The target was the putative phenylalanyl-tRNA synthetase beta chain from Entamoeba histolytica.

Target sequence: MPTISCDSKYLFKLIGKEFTEKEFDEVCFQYGIELDDVVEEEGKTIYKIEVGANRYDLLCVEGIAICLKTFLKMREFPKYTVKSV

Starting minibinder: PFFMIYMIRYMIDAVQNASDEEERYVMEEIHEMLEELEEEEEEFDFEEIAYLRVLIKMFQHGTENPGDIFKILRRLAYLLYLAENDGFNINEEN

All structures and binding effects described here were computed, not measured.

The first variant changed binder Glu47 to Asp, Ala50 to Glu, His61 to Gln and Leu82 to Phe. On the target, Glu47 had formed a salt bridge with Lys69, Ala50 had touched Glu62 and Ile66, His61 had hydrogen-bonded to Tyr56, and Leu82 had rested on Ile66 and Thr70. The modelled interaction got weaker, leaving the starting design as the current lead. No reliable pose emerged, though a new acid beside target Glu62 may have been repelled.

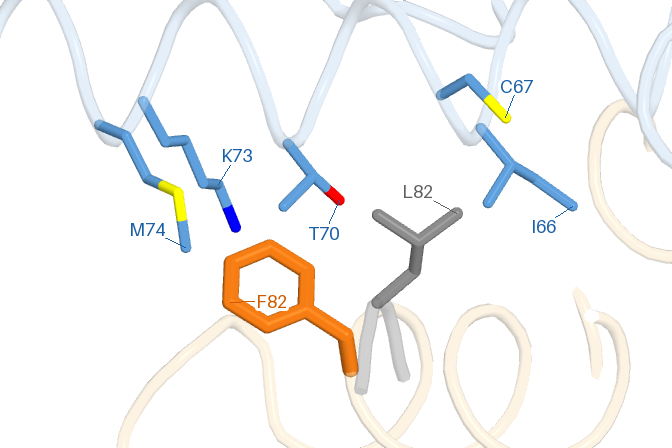
Leu82 to Phe overlaid on the starting pose near target Ile66 and Thr70, with the old side chain gray, the new one orange and target residues blue. Dashes in these pictures mark polar contacts in a single prediction; some don't hold up in repeat predictions, and the text doesn't count them.

Next came Glu47 to Gly, Val54 to Ile, Lys71 to Ala and Leu82 to Ile. The original residues had contacted, respectively, target Lys69, Glu62 and Gly63, Tyr56, and Ile66 and Thr70. This variant scored below the current lead. Its placement was uncertain, but glycine could not keep the salt bridge and might have loosened the helix.

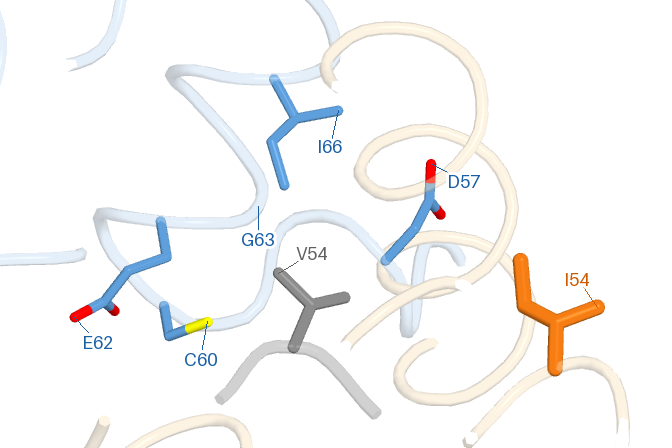
Val54 to Ile overlaid on the starting pose, near target Glu62 and Gly63.

The third variant combined His61 to Gly, Ile72 to Leu, Arg75 to Lys and Asn85 to Gln. The first three positions had surrounded target Tyr56, with Arg75 also pairing with target Asp57, while Asn85 had grazed target Lys73. The result was a predicted loss. Without a dependable pose, removal of the histidine ring from target Tyr56 was only one possible cause.

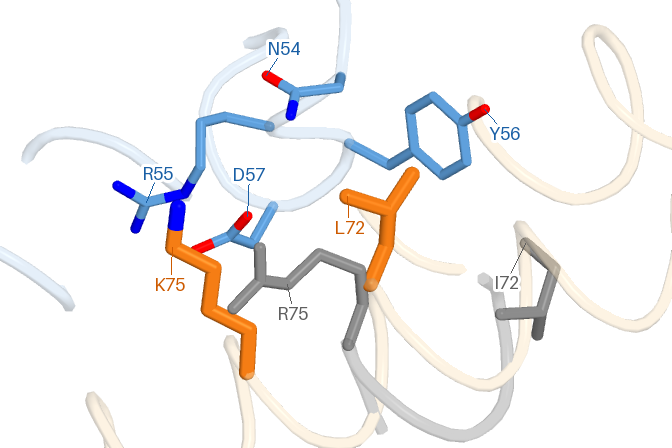
Arg75 to Lys and Ile72 to Leu overlaid on the starting pose, near target Tyr56 and Asp57.

Phe46 to Tyr was paired with Tyr81 to Trp. Phe46 had lain against target Tyr10, Lys13 and Leu14, whereas Tyr81 had no lasting contact. The pair underperformed in silico. The complex could not be modelled convincingly, so neither the added hydroxyl nor the larger ring could be singled out.

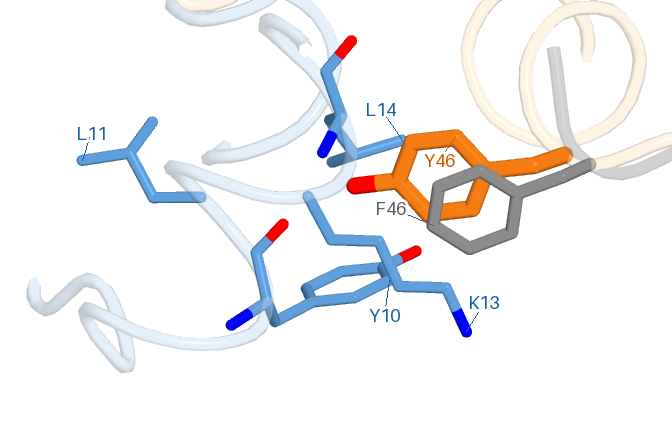
Phe46 to Tyr overlaid on the starting pose, beside target Tyr10, Lys13 and Leu14.

Ile90 to Phe altered a binder residue that had only brushed target Tyr80. Predicted binding was weaker, and the starting design remained the lead. No trustworthy pose was available to explain why this peripheral ring mattered.

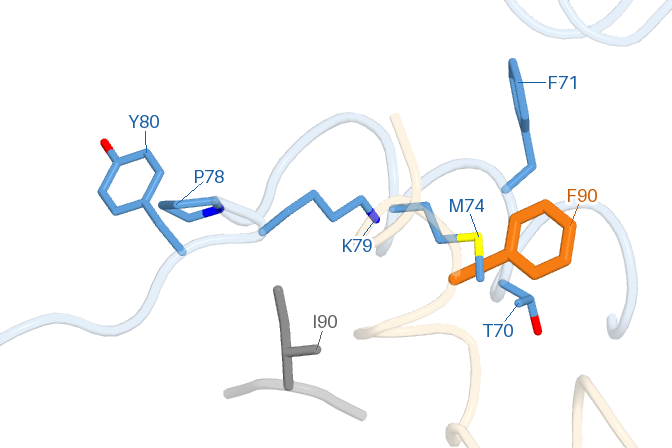
Ile90 to Phe overlaid on the starting pose, near target Met74 and Tyr80.

Arg75 to Ser was tried with Asn89 to Glu. Arg75 had touched target Tyr56 and formed a salt bridge with target Asp57, but also sat near the like charge of target Arg55. Asn89 had lightly touched target Lys73. The modelled interaction got stronger, and this became the current lead. Ser75 hydrogen-bonded to the backbone of target Tyr56, binder His61 gained contact with target Leu59, and Glu89 made no steady contact. A small polar residue may have fitted this loop better while relieving repulsion, though the two mutations were not separated.

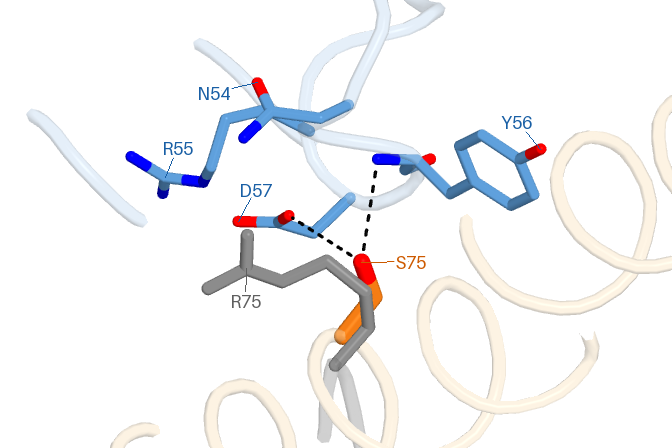
Arg75 to Ser beside target Arg55, Tyr56 and Asp57.

Tyr78 to Arg replaced a ring that had leaned on target Arg55 and Asp57. It outperformed the current lead in silico and was kept. Arg78 formed a salt bridge with target Asp57, and binder Lys71 reached target Asn54. Restoring a positive partner for that aspartate probably outweighed the nearness of target Arg55, although the bridge did not persist in later models.

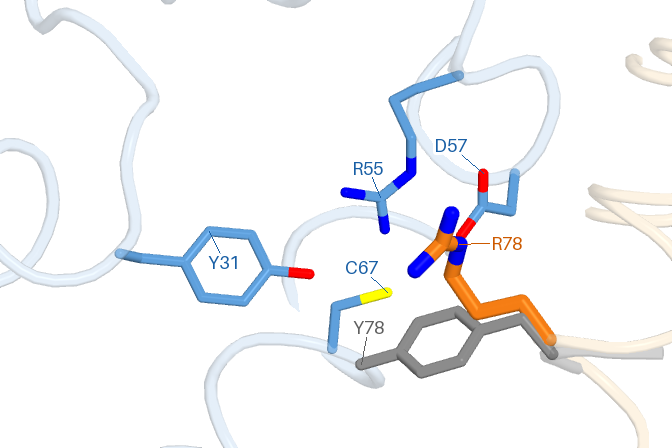
Tyr78 to Arg next to target Arg55 and Asp57.

The next mutations were Glu21 to Gly, in a loop with no stable target contact, and Tyr81 to Phe, where the tyrosine had skimmed target Met74. They gave a predicted gain, and both were carried forward. Phe81 now packed against that methionine, while Gly21 made no contact. Losing the hydroxyl plausibly suited the nonpolar neighbour, but the loop change could also have contributed.

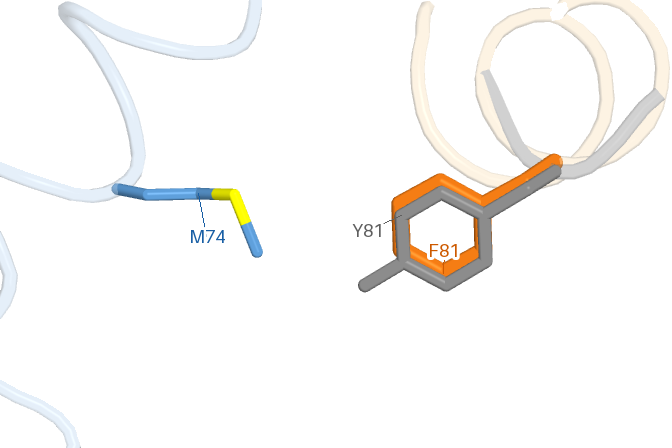
Tyr81 to Phe beside target Met74.

Ala50 to Tyr came with Arg78 to Trp. Ala50 had sat against target Glu62, and Arg78 against target Arg55. The variant scored far below the current lead and had no credible pose. Tyrosine may have overfilled an alanine-sized space, or tryptophan may have suited the charged loop poorly.

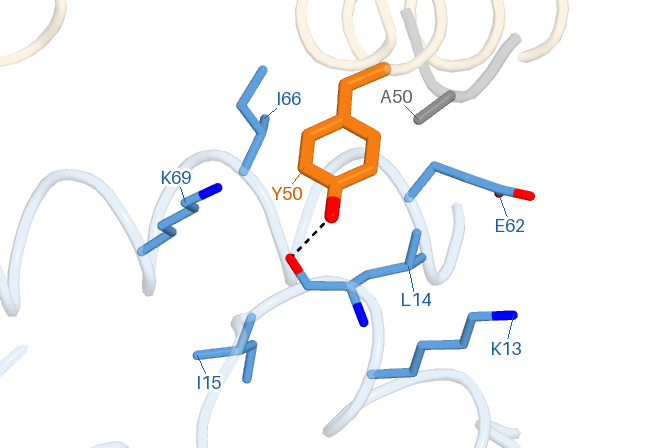
Ala50 to Tyr overlaid on the current lead's pose, near target Glu62 and Ile66.

Tyr51 to Leu and Lys57 to Phe changed residues resting, respectively, on target Ile66 and on target Leu59 and Cys60. Predicted binding was much weaker, so both were dropped. The new side chains kept the same partners, and binder Asp86 even gained a salt bridge with target Lys73. The contacts did not account for the loss.

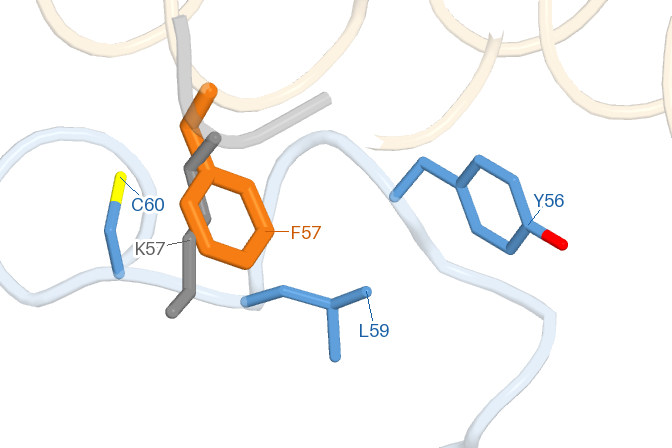
Lys57 to Phe beside target Leu59 and Cys60.

Val54 to Leu enlarged a residue nestled among target Asp57, Cys60, Glu62 and Gly63. A large predicted loss followed, and valine stayed. Leu54 no longer touched target Glu62, whose salt bridge switched from binder Arg53 to binder Lys57. Binder Lys57 also left target Leu59, and binder Leu82 left target Ile66. One extra carbon and different branching apparently disturbed a tight site, consistent with the earlier loss involving isoleucine here.

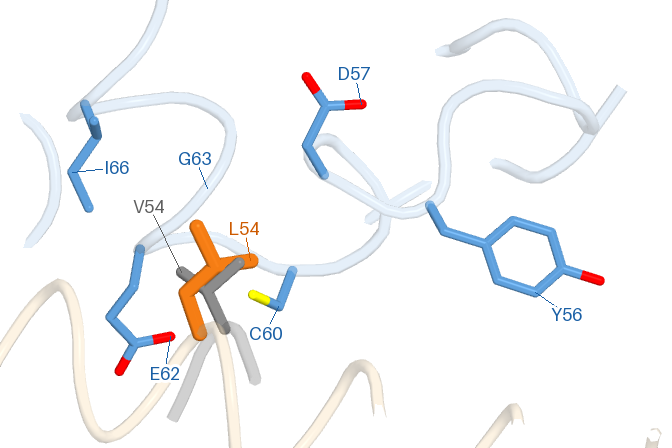
Val54 to Leu among target Asp57, Cys60, Glu62 and Gly63.

Ile72 to Met accompanied Glu92 to Asn. Ile72 had packed against target Tyr56, and Glu92 had no regular partner. This variant scored above the current lead and replaced it. Met72 retained the tyrosine contact, Asn92 made none, and binder Ser75 lost its contact with target Asp57. Flexible methionine might have fitted the ring better, but the contacts offered no clear explanation.

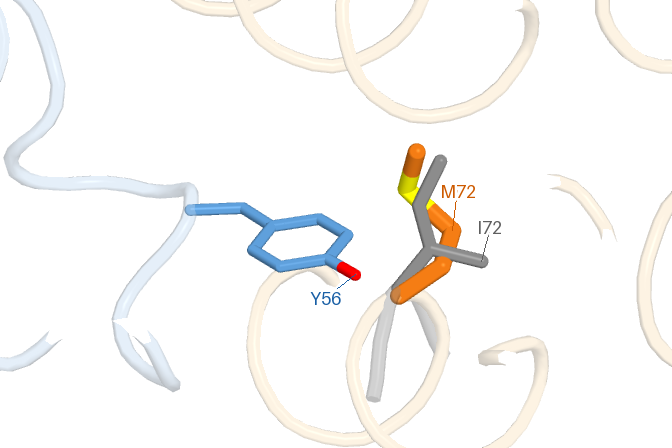
Ile72 to Met against target Tyr56.

Another variant carried Arg53 to Glu, His61 to Asn, Leu82 to Phe and Asp86 to Ser. On the target, Arg53 had bonded to Tyr10 and Glu62, His61 had touched Tyr56 and Leu59, Leu82 had met Ile66, Cys67 and Thr70, and Asp86 had grazed Lys69 and Lys73. The modelled interaction got far weaker, with no settled pose. Reversing the charge facing target Glu62 was a likely contributor.

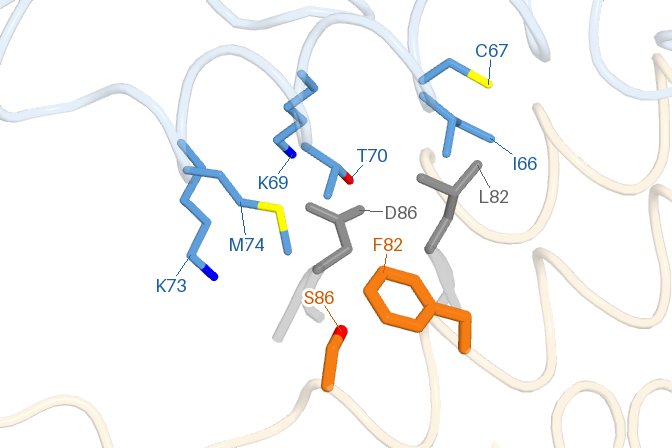
Leu82 to Phe and Asp86 to Ser overlaid on the current lead's pose, near target Ile66, Thr70 and Lys73.

Met58 to Arg, His61 to Trp, Lys71 to Tyr and Asp86 to Asn were then combined. The first three had all touched target Tyr56, along with target Asp57, Leu59 and Asn54, respectively. Asp86 had brushed target Lys69 and Lys73. The combination underperformed badly in silico. Its pose was unresolved, but three bulkier side chains may have crowded the tyrosine.

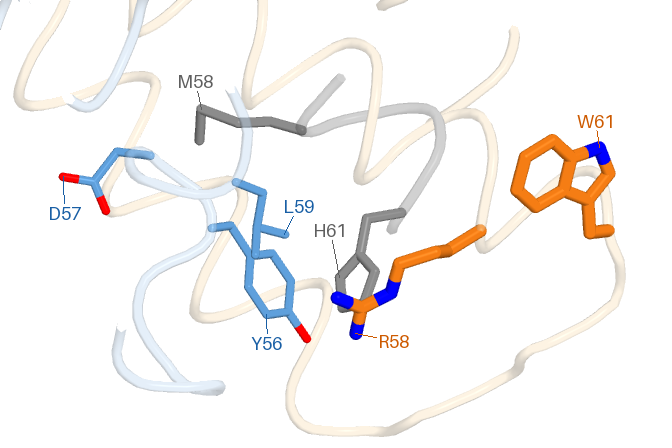
Met58 to Arg and His61 to Trp overlaid on the current lead's pose, near target Tyr56, Asp57 and Leu59.

Phe46 to Met was tested with Glu93 to Asn. Phe46 had covered target Tyr10, Lys13 and Leu14, while Glu93 had no steady contact. Predicted binding was essentially unchanged, and the current lead stood. Met46 kept target Lys13 and Leu14 but lost Tyr10, suggesting that this patch did not strictly need a ring.

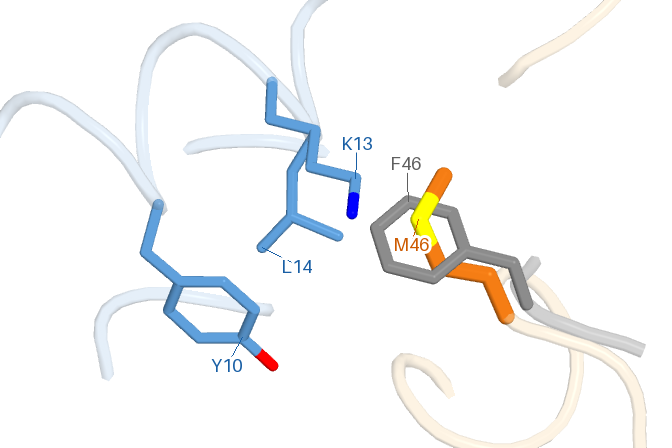
Phe46 to Met beside target Tyr10, Lys13 and Leu14.

Gln16 to Glu, Leu82 to Ala, Asn85 to Gln and Glu93 to Asn followed. Leu82 had pressed on target Ile66, Cys67 and Thr70, and Asn85 had made a backbone hydrogen bond with target Lys73. The other two had no consistent contacts. Predicted binding was stronger, and all four were kept. Ala82 touched only target Thr70, and Gln85 grazed target Thr70, Lys73 and Met74. Binder Phe81 gained target Thr70, and binder Ser75 hydrogen-bonded to target Asp57. Less bulk at position 82 may have let the helix settle, consistent with the losses of variants carrying Phe or Ile there, but no variant isolated it.

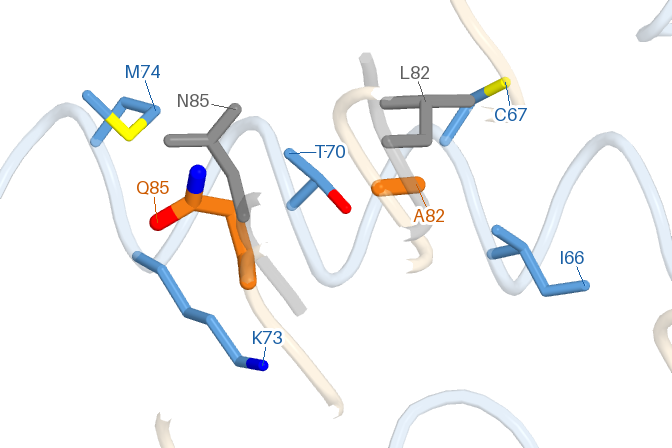
Leu82 to Ala and Asn85 to Gln near target Thr70, Lys73 and Met74.

That variant was the best overall, with a confidently modelled interface and far stronger predicted binding than the starting design.

Final sequence: PFFMIYMIRYMIDAVENASDGEERYVMEEIHEMLEELEEEEEEFDFEEIAYLRVLIKMFQHGTENPGDIFKMLRSLARLLFAAEQDGFEINNNN

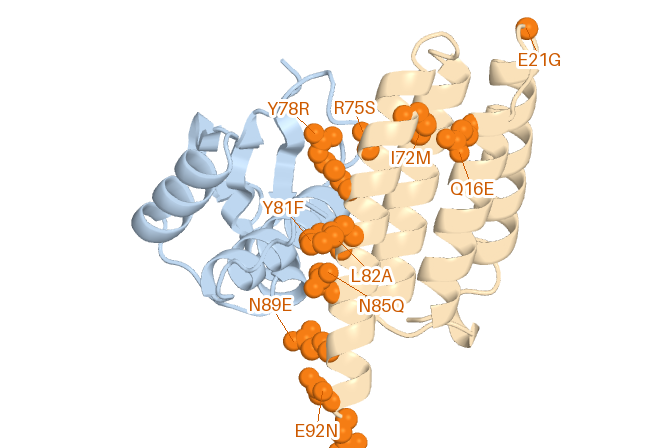
The final complex, with the target pale blue, the binder pale orange and side chains that differ from the start as orange spheres.

The predictions favored a binder that wrapped target Tyr56 with Met58, His61, Asp68, Lys71 and Met72. At the same loop, they favored a small hydrogen-bonding serine at binder position 75 and arginine at 78, near target Asp57. Compact binder residues suited the area around target Glu62, with Val54 the best-supported case and Ala50 beside it. Binder Tyr51 and Leu79 covered target Ile66, Phe81 and Ala82 met the Thr70 and Met74 patch, and either Phe or Met at 46 served target Leu14.

Complementary charges completed the modelled interface: binder Arg53 paired with target Glu62, binder Glu47 with target Lys69, and binder Asp86 and Glu89 with target Lys73. The clearest things to avoid were leucine at binder position 54 and phenylalanine at 90, each a predicted loss alone. On evidence from combined mutations only, the predictions also disfavored acids facing target Glu62, extra bulk at binder positions 50 and 82, crowding around target Tyr56, and replacing binder Tyr51 and Lys57 together with Leu and Phe.